Client: What is the target?

Consultant: It is a four-helix bundle copper-binding protein from the Terrabacteria group, possibly one domain of a larger protein. The site is a mostly helical surface, formed largely by the last third of the chain and rich in polar side chains. Structures and binding effects alike are computed in silico, not measured.

Client: The binder is a nanobody of 114 residues, and numbering runs sequentially along each chain.

Target sequence: MIESRYQKCIDACNRCAQTCYECMTMCLNEPDVKARKTCINMLMECASICKESAAFMSMDAMHAIDLCRLCAVICEKCAQECMNFKDDHCQNCANECNACANECNAMVR

Starting nanobody: QVQLVESGGGLVQVGGSLRLSCVVSGSDFEFYGVGWYRQAPGKRREMVADIFSSGNTIYAGSVKGRFTISRDNAKKTSYLQMNNVKPEDTGVYYCRLSTADNYWGQGTQVTVSS

Computed backbone of the complex, before any changes:
Amino acid sequence: MIESRYQKCIDACNRCAQTCYECMTMCLNEPDVKARKTCINMLMECASICKESAAFMSMDAMHAIDLCRLCAVICEKCAQECMNFKDDHCQNCANECNACANECNAMVR
Amino acid sequence: QVQLVESGGGLVQVGGSLRLSCVVSGSDFEFYGVGWYRQAPGKRREMVADIFSSGNTIYAGSVKGRFTISRDNAKKTSYLQMNNVKPEDTGVYYCRLSTADNYWGQGTQVTVSS
Repeated sequence: MIESRYQKCIDACNRCAQTCYECMTMCLNEPDVKARKTCINMLMECASICKESAAFMSMDAMHAIDLCRLCAVICEKCAQECMNFKDDHCQNCANECNACANECNAMVR
Repeated sequence: QVQLVESGGGLVQVGGSLRLSCVVSGSDFEFYGVGWYRQAPGKRREMVADIFSSGNTIYAGSVKGRFTISRDNAKKTSYLQMNNVKPEDTGVYYCRLSTADNYWGQGTQVTVSS
């Protein structure tokens, strides 16, 4: 069983990845999809790094903390991008990315 | 027991300024971000600004250039400086410790009058 502090970050990363995929899909269906290109690219990147970070932490991988450092940076930028759109799915994604970035920053101290 | 307490709300004239404070206790404040949210009557709670533990900030488009979020880790306090306020800024302002566990304050009312 991994440390409880790891588990909180793992859970946040998995929730963030799911939320980013959902948000990306919903953004693709918006009438202004062309204006969302940067947001969609950030969502793809954020989902990918979050899934890998959760995996690395789950394996107690040697470089899990290094990956969390990058994950935090990406999640912060993704949250910023989502804040440009008022949709519920973008607002919810910004909230989850904020939470994930903060849990990842706590991991790196 | 994590506890967040907002203060500084009140009545402010259009174009005026107001500074909100959020004191956080029971946590390792310097390792977590703090977010400010607002809720107008009949509307959902929306994010206004967030300051990460890194010091980086994000803002809703509607408040960019007018609001400034900051933090004082020694006092475990986050501030939201509201300048050039508009009627649409009226609402209850909440602070949130941005963690997986979602800790919220009780809220402080801001009312912008003409």

How do they meet?

Consultant: The binder's CDR1 lies by target N102, A106 and R109. CDR2 covers target E76, A79, Q80 and the stretch from N98 to N102, while CDR3 reaches target N102, E103 and K8. The framework also contributes, with binder Y37 and M47 against target N95, and R44 pairing with target D88. This design is the first template, meaning the best so far, on which each new design is built and against which it is compared.

Client: What happens with the binder substitutions F52L and D101L together?

Consultant: The design ranks far worse. In the template, F52 in CDR2 rests against target E76, N98, A101 and N102, and D101 in CDR3 forms a salt bridge with target K8. Leucine offers neither the ring nor the charge. The variant cannot be placed reliably, and neither substitution can be singled out.

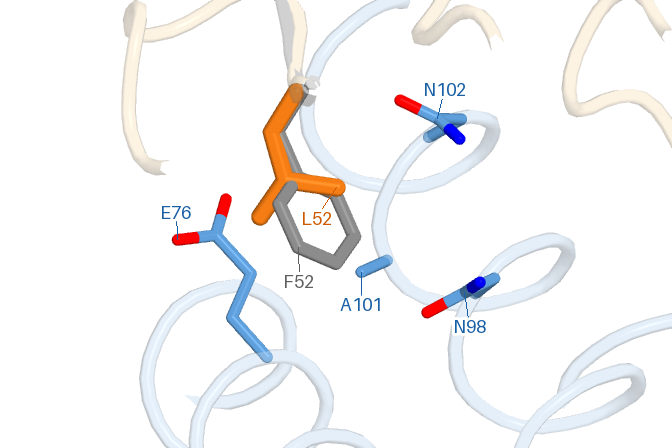
F52L laid onto the earlier pose by target E76, N98, A101 and N102, with the old side chain gray, the new one orange and the target blue. These views use one predicted model apiece and draw its polar contacts as dashes; a bond that most other predictions lack is treated as absent in the text.

Client: And G33V with F52L?

Consultant: The calculation strongly disfavors the pair, and the binding position is uncertain. G33 in CDR1 originally hydrogen-bonds through its backbone to target N102. Valine might crowd that approach, but the ring at 52 disappears too, so the cause is unresolved.

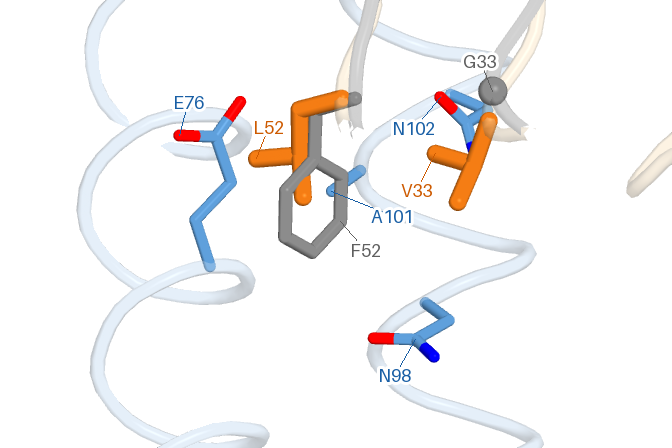
F52L and G33V laid onto the earlier pose, with target E76, N98, A101 and N102.

Client: What about G33P alone?

Consultant: It is a much poorer predicted binder, with no dependable pose. Proline lacks a backbone NH and restricts the chain's shape, either of which could disrupt glycine's hydrogen bond to target N102.

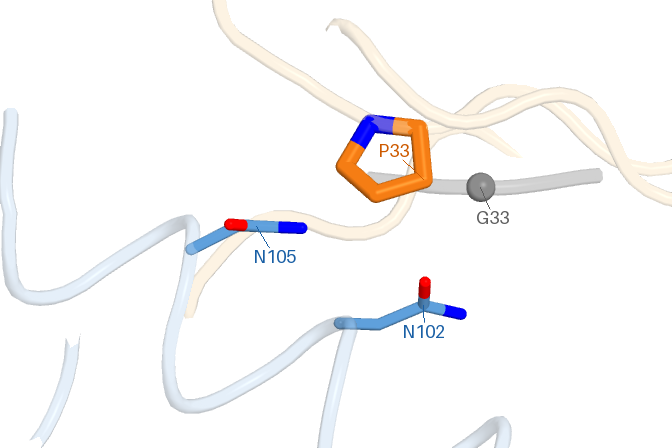
G33P beside target N102 and N105.

Client: How does F52D fare?

Consultant: By the score it is far inferior, and no clear binding arrangement emerges. Aspartate replaces a broad nonpolar ring with a short, charged group near the acidic target E76. Lost packing is a likely cause, perhaps compounded by repulsion.

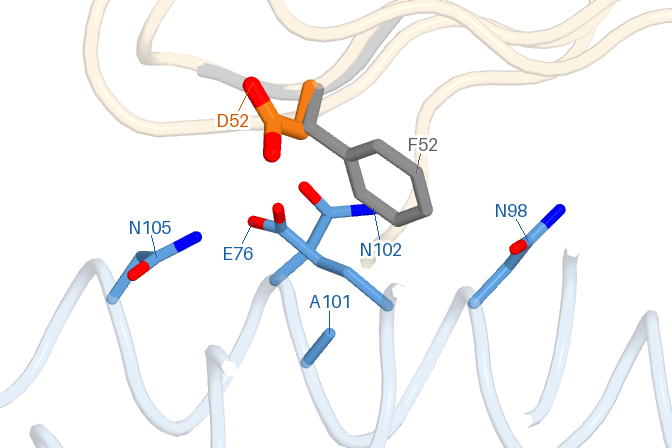
F52D laid onto the earlier pose, with target E76, N98, A101, N102 and N105.

Client: What does A100R do in CDR3?

Consultant: It ranks far worse. Alanine sits against target E103 and hydrogen-bonds to it through the backbone. Arginine might seem a natural partner for glutamate, but the model finds no convincing placement. Its length may be awkward here, with the positive target residues K8 and R15 also nearby.

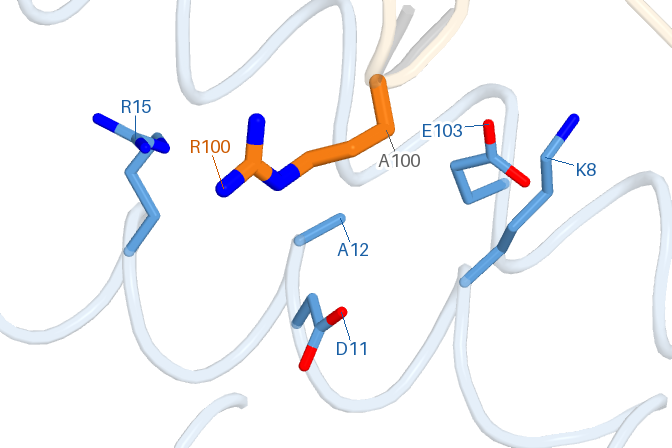
A100R with target K8, D11, A12, R15 and E103.

Client: And N56H in CDR2?

Consultant: This is strongly disfavored, and the complex is poorly defined. Asparagine hydrogen-bonds to target E76. Histidine can also donate a hydrogen bond, but its larger ring may not present the donor in the same place.

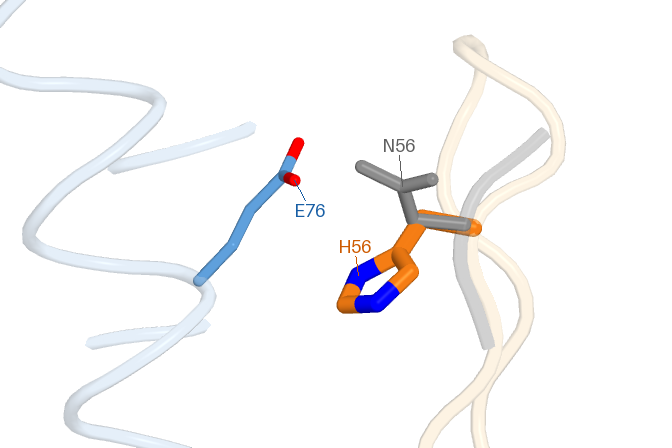
N56H beside target E76.

Client: What about S53N, in the same loop?

Consultant: It is a better predicted binder and becomes the template. Serine only grazes target N102 and N105. Asparagine nestles against both, hydrogen-bonding to N105 and making backbone hydrogen bonds with N102. Its longer reach and its amide, which both donates and accepts, seem well matched to these target amides.

Elsewhere, binder E30 and M47 gain backbone hydrogen bonds to target R109 and Q91 respectively, and binder E46 gains a salt bridge with target K86. Binder A100 loses contact with target E103.

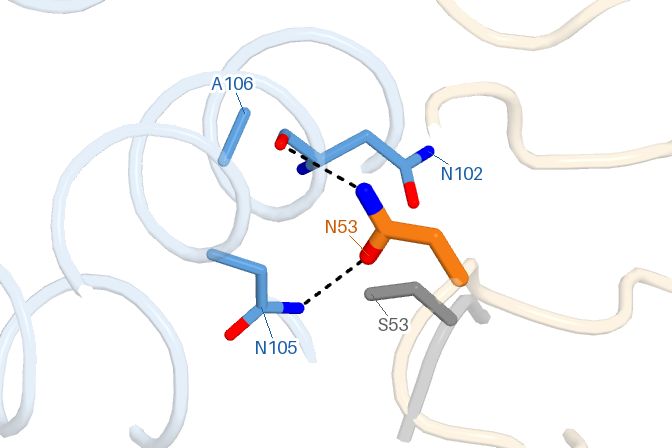
S53N with target N102, N105 and A106.

Client: How does F52L behave alone on this template?

Consultant: It ranks worse. Leucine still meets target E76 and N98 but no longer reaches A101. Binder E30 loses its bond to target R109, Y37 loses its packing against target N95, and binder R38 comes close to the like-charged target K86. The smaller side chain apparently fills only part of the ring's space, letting the interface shift.

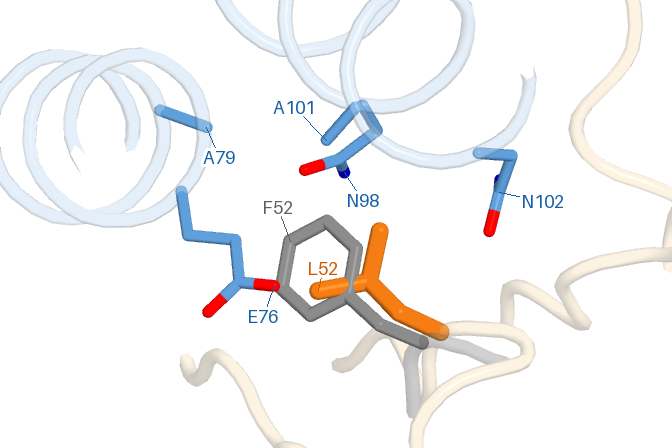
F52L among target E76, A79, N98, A101 and N102.

Client: What comes of F31L with D50N?

Consultant: The calculation favors this design, so both substitutions carry forward. In CDR1, F31 leans on target R109, whereas leucine only brushes target N102. In CDR2, N50 keeps aspartate's hydrogen bond and packing with target N98, without the charge. Binder T99 gains a hydrogen bond to target E103. That bond or the removed charge could help, but the credit cannot be divided between the substitutions.

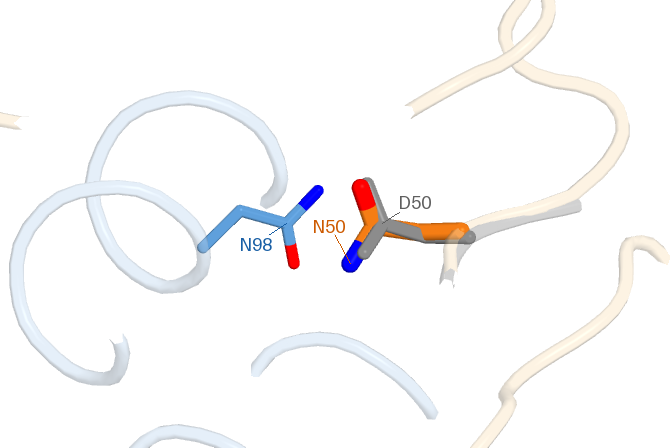
D50N beside target N98.

Client: What if N53S now restores the serine?

Consultant: The result is far inferior by the score. Serine keeps a hydrogen bond to target N105 but gives up the bonds to N102 and the packing against both residues. Binder T99 also loses its bond to target E103. Binder L31 now meets target R109 and G33 bonds to target N102, apparently without compensating. This reversal supports a direct role for the asparagine.

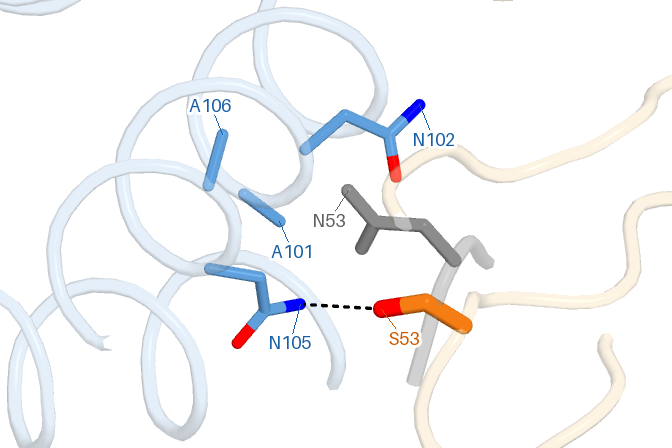
N53S with target A101, N102, N105 and A106.

Client: And S98R in CDR3?

Consultant: It is a far poorer predicted binder, with no trustworthy pose. The backbone of binder S98 hydrogen-bonds to target N102, so this position lies close against the helix. There may be too little room for arginine.

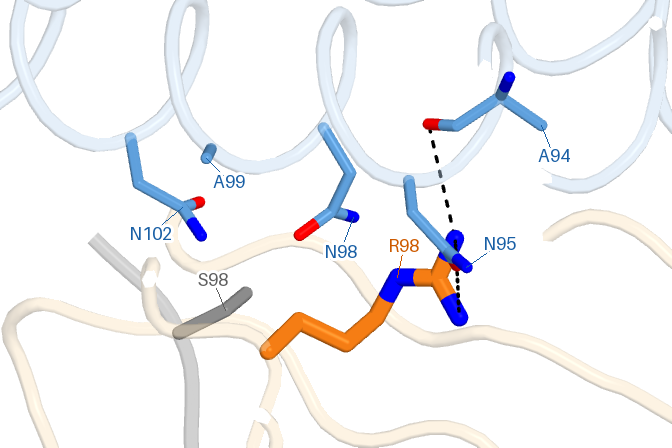
S98R with target A94, N95, N98, A99 and N102.

Client: How does T57I in CDR2 turn out?

Consultant: It ranks better and becomes the template. Neither threonine nor isoleucine makes steady contact with the target, so direct contacts do not explain it. Elsewhere, binder M47 gains packing against target N98, the backbone of G61 bonds to target N84, and R96 bonds to the backbone of target N95. Isoleucine may subtly reposition its neighbors, though that is only an inference.

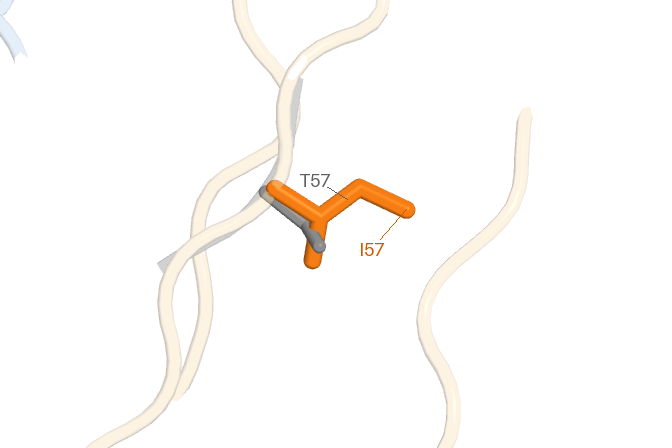
T57I, with no target residue near enough to be drawn.

Client: What about F52T?

Consultant: The calculation strongly disfavors it and leaves the placement unsettled. Threonine is probably too short to span target E76, N98 and A101 as phenylalanine does. Together with leucine and aspartate, it suggests that this spot needs a broad side chain.

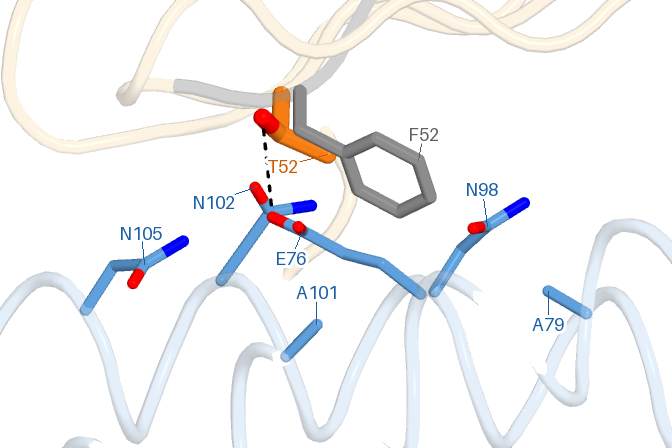
F52T among target E76, A79, N98, A101, N102 and N105.

Client: And E30T in CDR1?

Consultant: It ranks about the same, so the template keeps E30. Both residues hydrogen-bond to target R109 through their backbone, which probably explains why losing the negative charge matters so little.

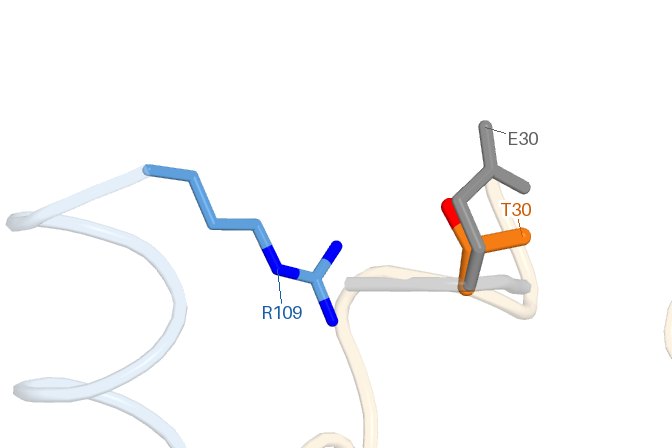
E30T beside target R109.

Client: What happens with L31F and N53S together?

Consultant: That design ranks far worse. Phenylalanine settles against target R109, where leucine makes only glancing contact, but serine drops asparagine's hydrogen bonds and merely skims target N105. Binder E30 and M47 lose their backbone bonds to target R109 and Q91, and Y37 loses packing against target N95. The earlier result for N53S alone makes it the likely cause, while the effect of L31F stays uncertain.

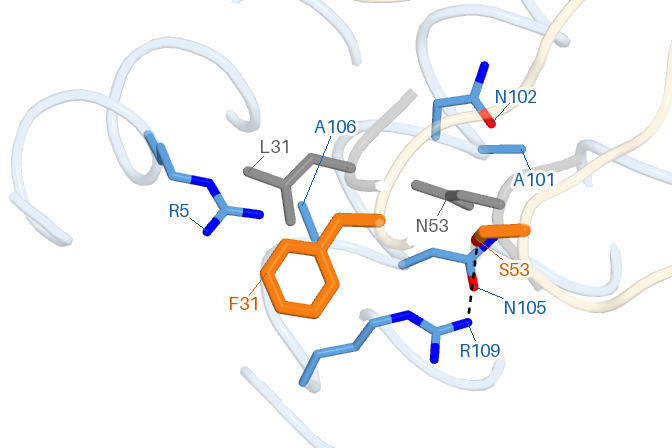
N53S and L31F with target R5, A101, N102, N105, A106 and R109.

Client: How does A100K compare?

Consultant: It is inferior by the score. Lysine lies against target R15 and gives up alanine's packing and backbone bond with target E103. Binder G33 and S98 gain contacts with target N102 and N98 respectively, but M47, R96 and T99 lose contacts along that same helix. As with arginine, a long positive side chain seems to disturb how CDR3 sits.

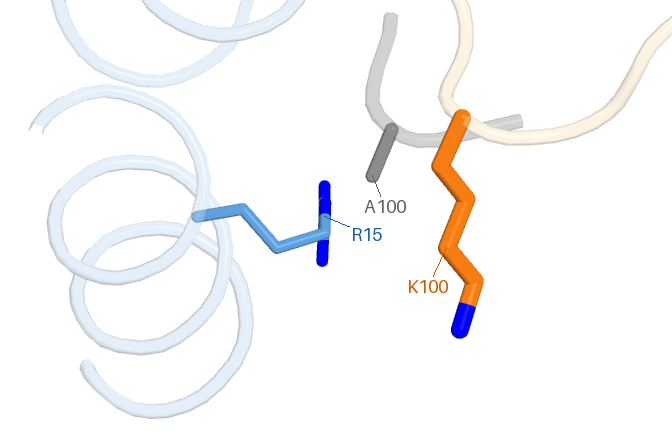
A100K beside target R15, with the old binder laid onto the new pose.

Client: And G33L with N53T?

Consultant: The pair is strongly disfavored, with no reliable pose. Leucine adds bulk where glycine just reaches target N102, and threonine removes the amide that engages target N102 and N105. Either could be responsible.

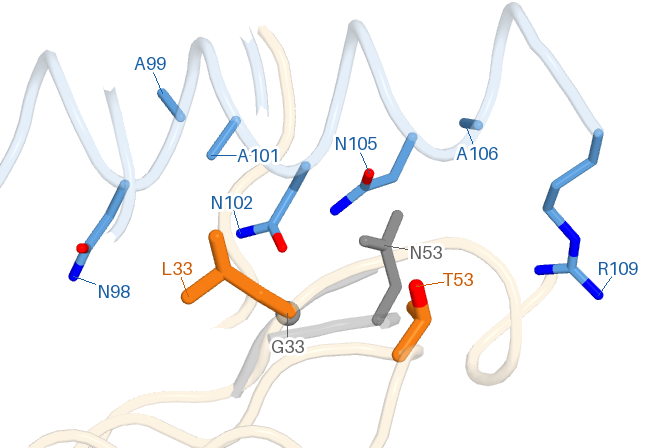
N53T and G33L laid onto the earlier pose, with target N98, A99, A101, N102, N105, A106 and R109.

Client: Which design is best overall?

Consultant: The one carrying F31L, D50N, S53N and T57I. It ranks far better than the start and its interface is predicted with confidence, although real binding remains unknown.

Final sequence: QVQLVESGGGLVQVGGSLRLSCVVSGSDFELYGVGWYRQAPGKRREMVANIFNSGNIIYAGSVKGRFTISRDNAKKTSYLQMNNVKPEDTGVYYCRLSTADNYWGQGTQVTVSS

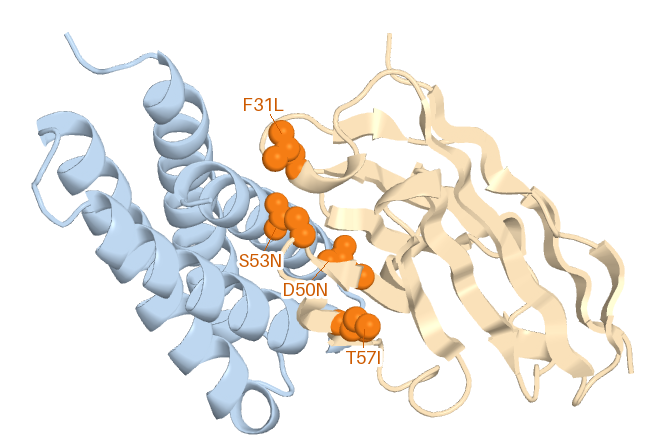
The final complex, with the target pale blue, the binder pale orange and the side chains that differ from the start as orange spheres.

Client: So what does this target want from a binder?

Consultant: The predictions favor close packing and well-placed hydrogen bonds along the target helix from N95 to N105. In the binder's CDR2, they favor phenylalanine at 52, spanning target E76, N98 and A101, and asparagine at 53, engaging target N102 and N105. The small polar S54 and N56 bond to target E76, while N50 bonds to target N98.

In CDR3, the favored arrangement has the compact S98, T99 and A100 against target N102 and E103, with D101 paired to target K8. Binder Y37, R44, M47 and I58 extend the interface toward target N95, D88, M83 and Q80, though their importance is untested. Isoleucine at 57 appears to help indirectly, leucine at 31 is favored only as part of a pair, and position 30 accepts glutamate or threonine.

The predictions argue against shrinking F52, returning N53 to serine, or placing histidine at 56, arginine at 98, or a long positive side chain at 100. They also favor leaving glycine at 33, although only proline is tested there alone.